# An antibody Fv against a plant proteasome beta subunit

The target is a proteasome subunit beta from Pentapetalae: MESVDDFRRMTKLRECVFGLVGDGFVIAAADASPGYNFTGDNTTEDKITVLDSHKLVAAVGFPADRHKIMHSIEDNWDGITWATESTANFIRAKLNNALNNGEVERLSMLVAGYDEVEGPSLYHIDGNASMKKVEKGVFDGNGCYYNLRMVNNRYDRRMSLEDAIRLVDDCMAELKSRRVMKTPYYGVKIVDKDGVRVHIPVQNCVIRSSR

Our starting binder is an antibody Fv: VH: QVQLQESGAELVRPGASVKLSCKASGYTFTRYLMNWVKQRPGQGLEWIGNILHSNGNTNYNQKFKDKATLTVDKSSNTAYIQLSSPTSEDSAVYYCTRQYDPDEYWGQGTTLTVSA VL: DIQLTQSPALMSASPGEKVTMTCSASSSVFSMYWYQQKPRSSPKPWIYLTSNLKSGVPARFSGSGSGTSYSLTISSMEAEDAATYYCQQSKKRRRTFGGGTKLELK

We call its heavy chain HC and its light chain LC, and number each sequentially rather than by an antibody scheme. Residues without a chain label belong to the target. Every structure and every verdict on binding here comes from computation, not experiment.

The site centres on a target loop running from Trp77 to Ala83, flanked by helical residues such as Asn76, Ser86 and Phe90. A second loop presents Glu116. Initially, HC covers Ile80 through Ala83 and reaches Glu116, while LC meets Asp78, Trp82, Ser86 and Phe90. Each candidate is made from the reference, the best design so far, and compared with it.

## The central loop and its flanks

We begin with LC phenylalanine 30 to tryptophan, and predicted affinity falls. The phenylalanine packs against Phe90 and Ala93; the tryptophan keeps Phe90 but trades Ala93 for Asn76. The larger ring may fit this helical surface less well.

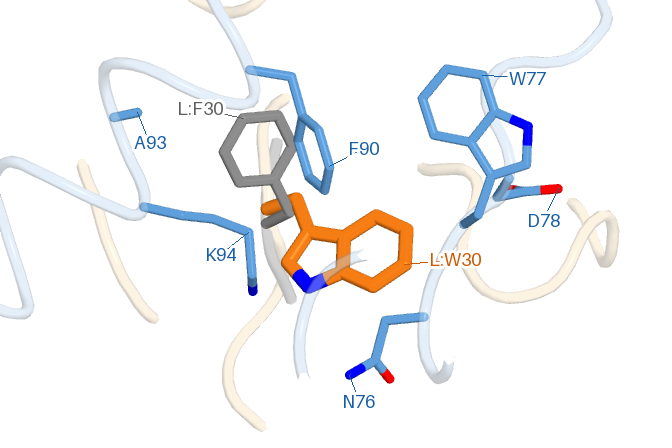
LC phenylalanine 30 to tryptophan near target Asn76, Phe90 and Ala93, with the old side chain gray, the new one orange and target residues blue. Only one of the repeated predictions is pictured each time, with dashes for its possible hydrogen bonds; the description keeps to bonds found in a majority of the models.

Next come HC glutamine 99 to methionine and HC tyrosine 100 to asparagine. This candidate scores far below the reference and cannot be placed reliably. Gln99 had rested on Thr81, while Tyr100 lay along Ile80 to Ala83 and hydrogen-bonded to Asp115 and the Trp82 backbone. Losing that broad ring is a plausible cause, though the pair changes together.

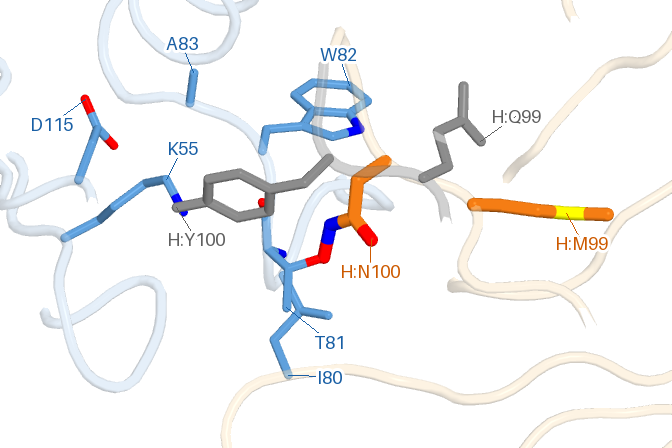
HC glutamine 99 to methionine and tyrosine 100 to asparagine, with target Ile80 to Ala83 and Asp115.

With HC leucine 33 to phenylalanine and LC arginine 95 to valine, predicted affinity drops sharply. No dependable pose emerges. In the reference, HC Leu33 sits against Ile80 and LC Arg95 grazes Thr81, so either crowding or the lost positive charge could matter.

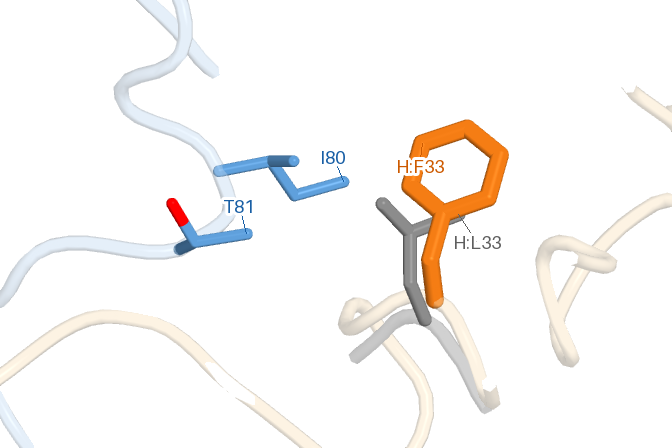
HC leucine 33 to phenylalanine, overlaid on the earlier pose beside target Ile80 and Thr81.

Now take HC arginine 31 to lysine with LC lysine 91 to tyrosine. Predicted affinity decreases. The tyrosine finds Trp82 and Phe90, and LC Arg95 gains a salt bridge to Asp78. But HC Lys31 loses arginine's packing on His54 and its hydrogen bond to the Tyr114 backbone, and HC Asp101 loses a backbone bond to Ala83. Apparently the gains do not cover the losses.

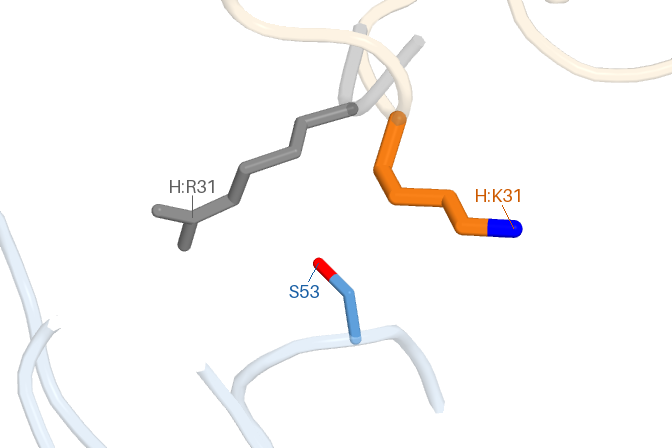
HC arginine 31 to lysine near target Ser53, with the old binder overlaid on the new pose.

HC tyrosine 27 to phenylalanine plus HC aspartate 101 to glutamate also scores below the reference. Position 27 only brushes Glu116 either way. Glu101 keeps the backbone bonds to Thr81 and Ala83 and adds contact with Ser86, but LC Tyr33 loses its hydrogen bond to Trp82. The longer acid may disturb its neighbours.

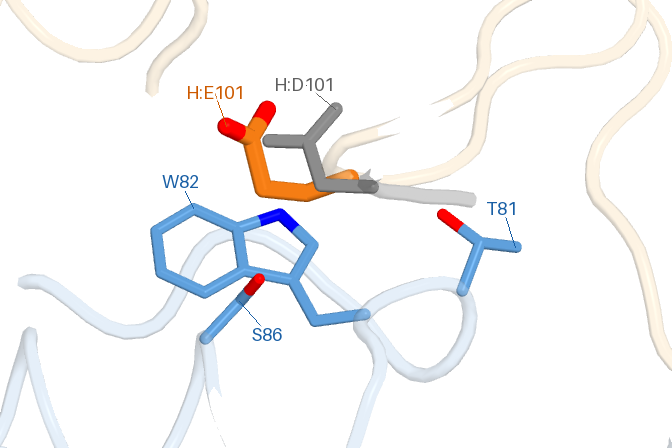
HC aspartate 101 to glutamate, with target Thr81, Trp82 and Ser86.

For HC leucine 52 to phenylalanine alone, predicted affinity falls steeply. Both side chains pack against Ile80, so the contacts leave the loss unexplained.

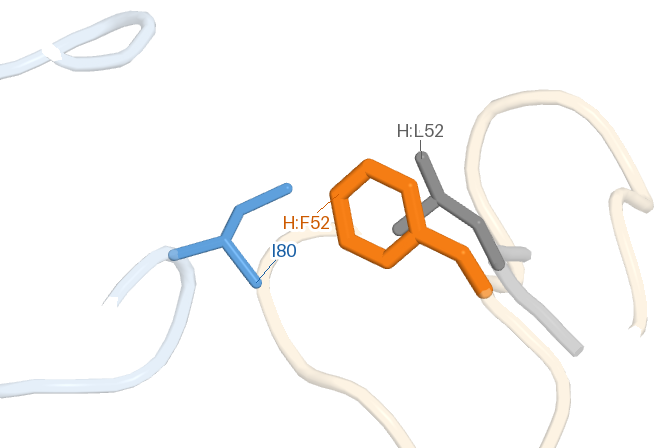
HC leucine 52 to phenylalanine beside target Ile80.

## The heavy-chain loops, from Ala83 to Glu116

We turn to HC proline 102 to valine, and predicted affinity rises. Proline barely reaches Ala83 and Ser86, and valine only skims Ser86, but the whole pose shifts. HC Thr28 and Tyr32 give up their hydrogen bonds to Glu116, while HC Thr30 gains one and HC Phe29 settles against Glu116 and Val117. Removing proline's backbone constraint may allow this reseating. This candidate becomes the reference.

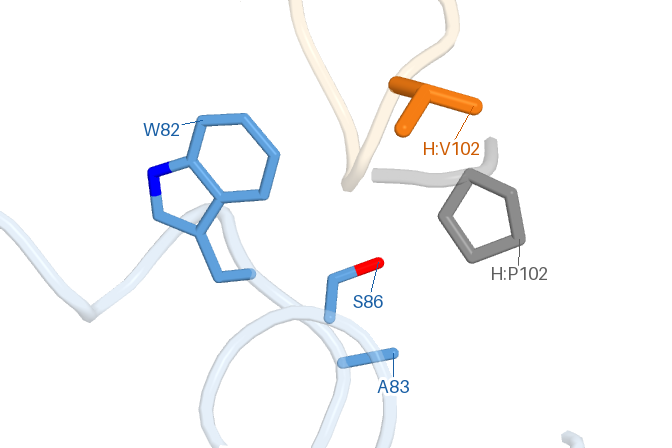
HC proline 102 to valine, with target Trp82, Ala83 and Ser86.

The next candidate combines HC leucine 33 to proline and LC phenylalanine 30 to tyrosine. It scores far below the reference, with its placement uncertain. The original residues pack on Ile80 and Thr81, and on Phe90, respectively. Proline could distort the backbone, or the added hydroxyl could suit its surroundings poorly.

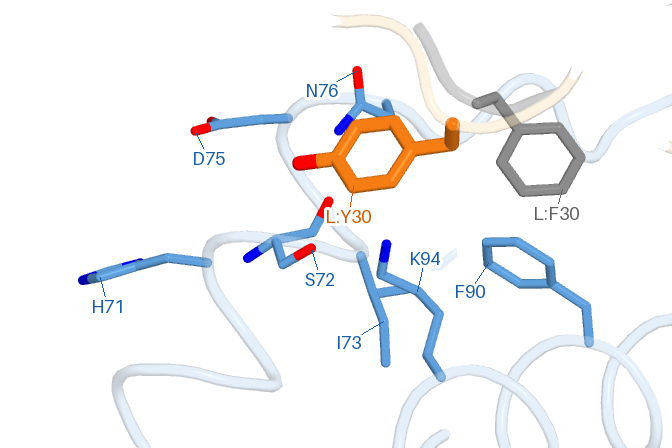
LC phenylalanine 30 to tyrosine, overlaid on the earlier pose near target Ile73, Asn76 and Phe90.

Changing HC aspartate 101 to valine brings a large decrease in predicted affinity. The model no longer settles on a pose. Asp101 bonds to Ser86 and the backbones of Thr81 and Ala83; valine has no side-chain oxygens, which probably breaks up this network.

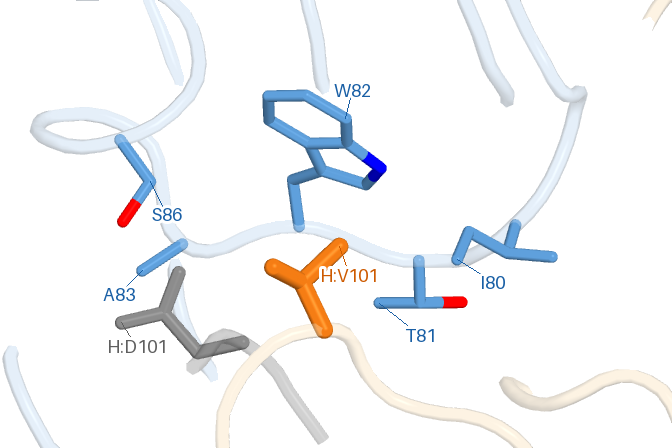
HC aspartate 101 to valine, with target Thr81, Ala83 and Ser86.

HC arginine 31 to lysine returns, now with LC serine 90 to alanine, and predicted affinity falls. Lysine keeps the backbone bond to Glu116 but loses packing on it and on His54. Alanine lacks the hydroxyl that bonded to Asp78. A new hydrogen bond from LC Lys91 to Asn76 seems too little compensation.

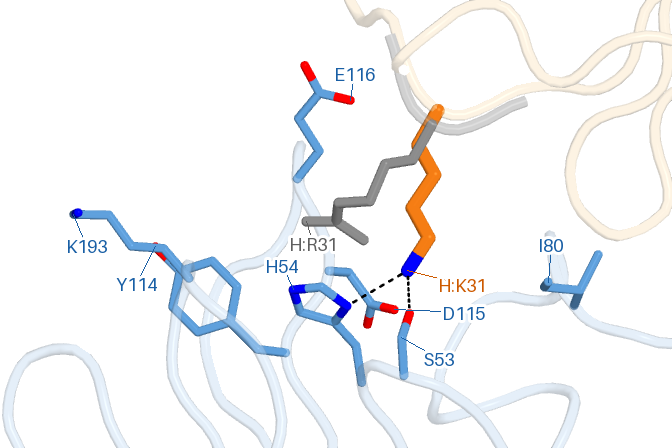
HC arginine 31 to lysine, with target His54, Tyr114 and Glu116.

## The surface around Asp78 and Trp82

Consider LC serine 31 to leucine with LC arginine 93 to tyrosine. Predicted affinity increases. Serine had no stable contact, whereas leucine packs against Trp82 and Phe90, a natural aromatic setting for a nonpolar side chain. Tyrosine packs on Asp78 and Ile80, which arginine only grazed, and its backbone bonds to Asp78. HC Asp101 also engages Trp82, and LC Lys91 bonds to Asp78. We carry both mutations forward, unable to divide the credit.

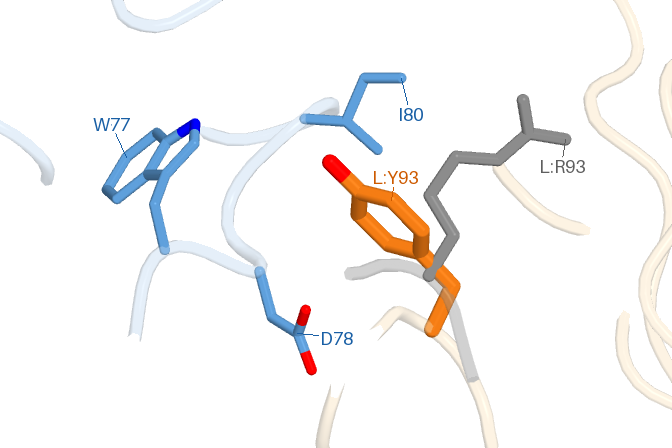
LC arginine 93 to tyrosine, with target Trp77, Asp78 and Ile80.

Three HC mutations follow: serine 54 to glycine, asparagine 57 to aspartate and valine 102 to histidine. Together they score above the reference. Positions 54 and 57 make no lasting target contact, and histidine packs on Trp82 as valine did. Elsewhere, HC Leu52 regains Ile80 and LC Phe30 trades Lys94 for Ile73 and Trp77, though the newly gained backbone bonds from HC Asp101 and LC Lys91 disappear. The benefit may be indirect. All three enter the reference.

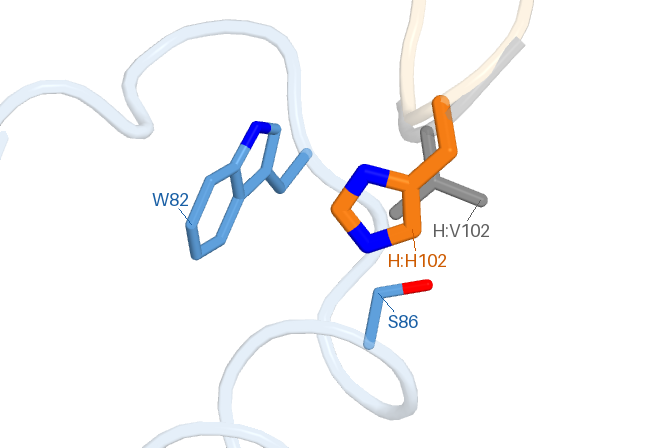
HC valine 102 to histidine, with target Trp82 and Ser86.

With HC tyrosine 100 to serine, predicted affinity falls a long way. By now the tyrosine makes only glancing contact with Thr81 and Val117. Yet with serine, HC Phe29 and Thr30 lose their hold on the Glu116 loop, and HC Thr28 takes over. The ring may support the pose more than its direct contacts suggest.

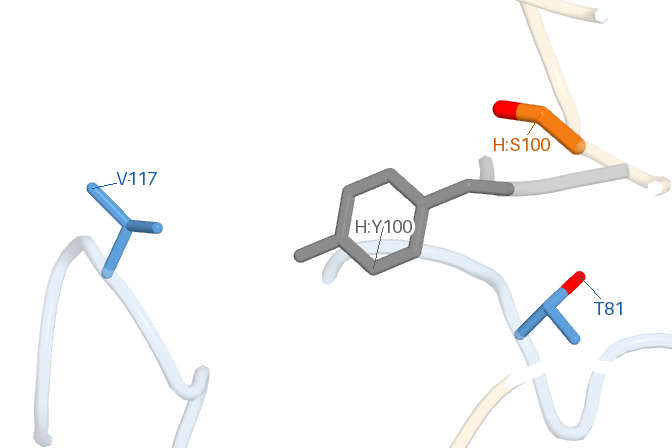
HC tyrosine 100 to serine, with target Thr81 and Val117.

We then combine HC histidine 102 to aspartate, LC phenylalanine 30 to serine and LC lysine 91 to glutamine. The result scores far below the reference and has no convincing pose. These mutations remove a ring against Trp82, another spanning Ile73 to Phe90, and the lysine bonded to Asn76. Any could contribute.

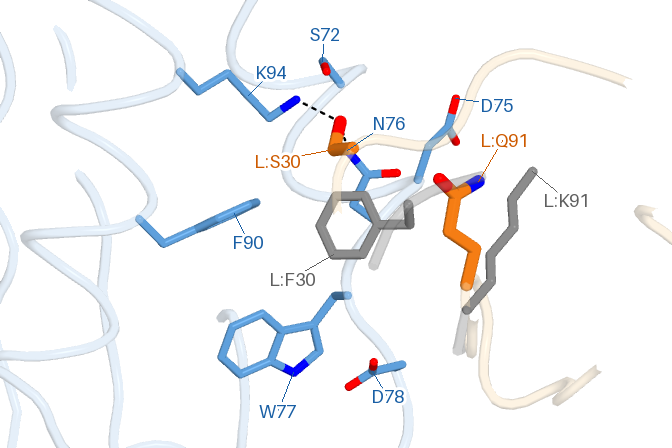
LC phenylalanine 30 to serine and lysine 91 to glutamine, with target Asn76, Trp77, Asp78 and Phe90.

Another candidate carries HC arginine 31 to isoleucine, LC phenylalanine 30 to leucine and LC leucine 31 to isoleucine. Predicted affinity decreases greatly. HC Ile31 loses the bonds to Tyr114 and Glu116, and LC Leu30 only brushes the surface that phenylalanine covered. LC Ile31 keeps Trp82 and Phe90 but loses Asp78, while LC Lys92 lets go of Asn76. Nonpolar character alone seems insufficient.

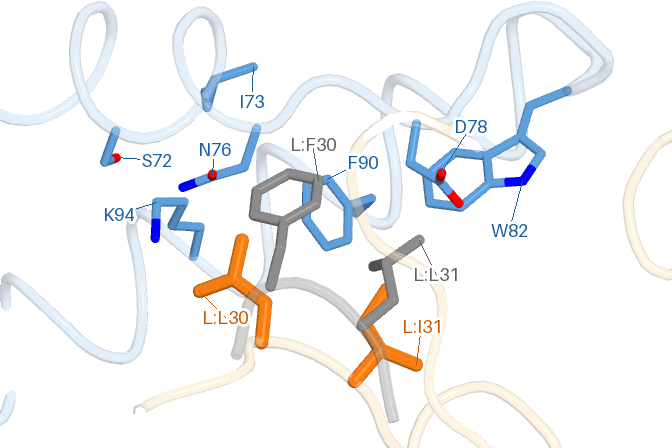
LC phenylalanine 30 to leucine and leucine 31 to isoleucine, with target Ile73, Asn76, Trp82 and Phe90.

HC leucine 52 to asparagine with LC serine 90 to aspartate scores far below the reference. Its pose is unresolved. A polar group replaces the leucine against Ile80, and an acid replaces the hydroxyl bonded to Asp78, where like charges would probably repel.

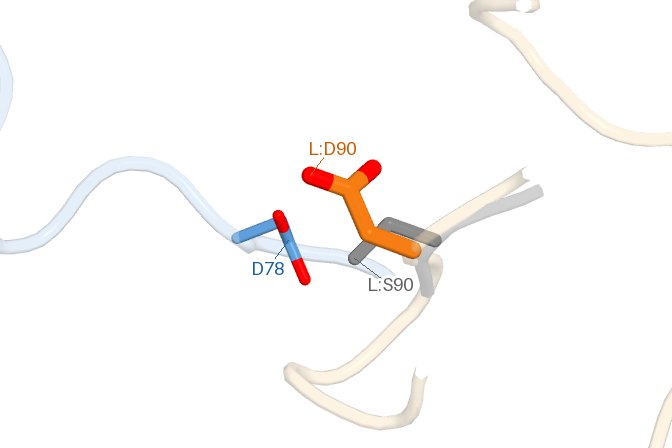
LC serine 90 to aspartate, overlaid on the earlier pose beside target Asp78.

## The whole interface

The best design carries HC Gly54, Asp57 and His102 with LC Leu31 and Tyr93. It scores far above the start, and its interface is predicted with confidence.

Its sequence is: VH: QVQLQESGAELVRPGASVKLSCKASGYTFTRYLMNWVKQRPGQGLEWIGNILHGNGDTNYNQKFKDKATLTVDKSSNTAYIQLSSPTSEDSAVYYCTRQYDHDEYWGQGTTLTVSA VL: DIQLTQSPALMSASPGEKVTMTCSASSSVFLMYWYQQKPRSSPKPWIYLTSNLKSGVPARFSGSGSGTSYSLTISSMEAEDAATYYCQQSKKYRRTFGGGTKLELK

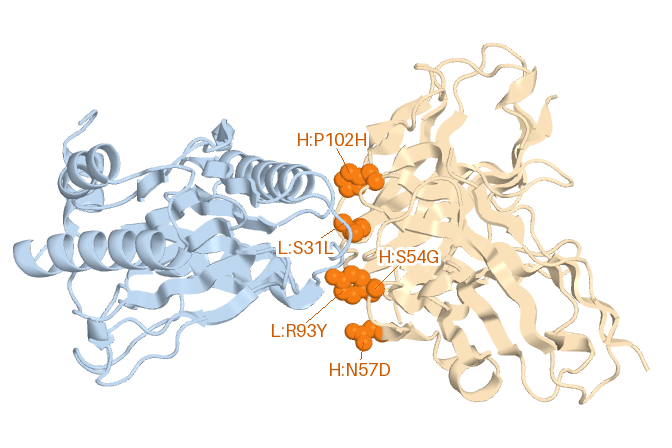
The final complex, with the target pale blue, the binder pale orange and side chains that differ from the start as orange spheres.

So what does this target want? The predictions favor close packing around its central loop: phenylalanine at LC 30 across Ile73, Trp77 and Phe90, leucine at LC 31 against Trp82 and Phe90, and tyrosine at LC 93 and leucine at HC 52 against Ile80. HC Leu33 and His102 add packing on Thr81 and Trp82, and HC Tyr100 appears to support the pose.

They also favor specific polar partners: HC Asp101 for Ala83 and Ser86, HC Arg31 for Tyr114 and Glu116, LC Ser90 for Asp78, and LC Lys91 for Asn76. Several of these preferences rest on grouped mutations and remain tentative.

The clearest things to avoid are larger rings at LC 30 or HC 52, a small residue at HC 100, valine at HC 101 and proline at HC 102. An acid facing Asp78 also looks unfavorable.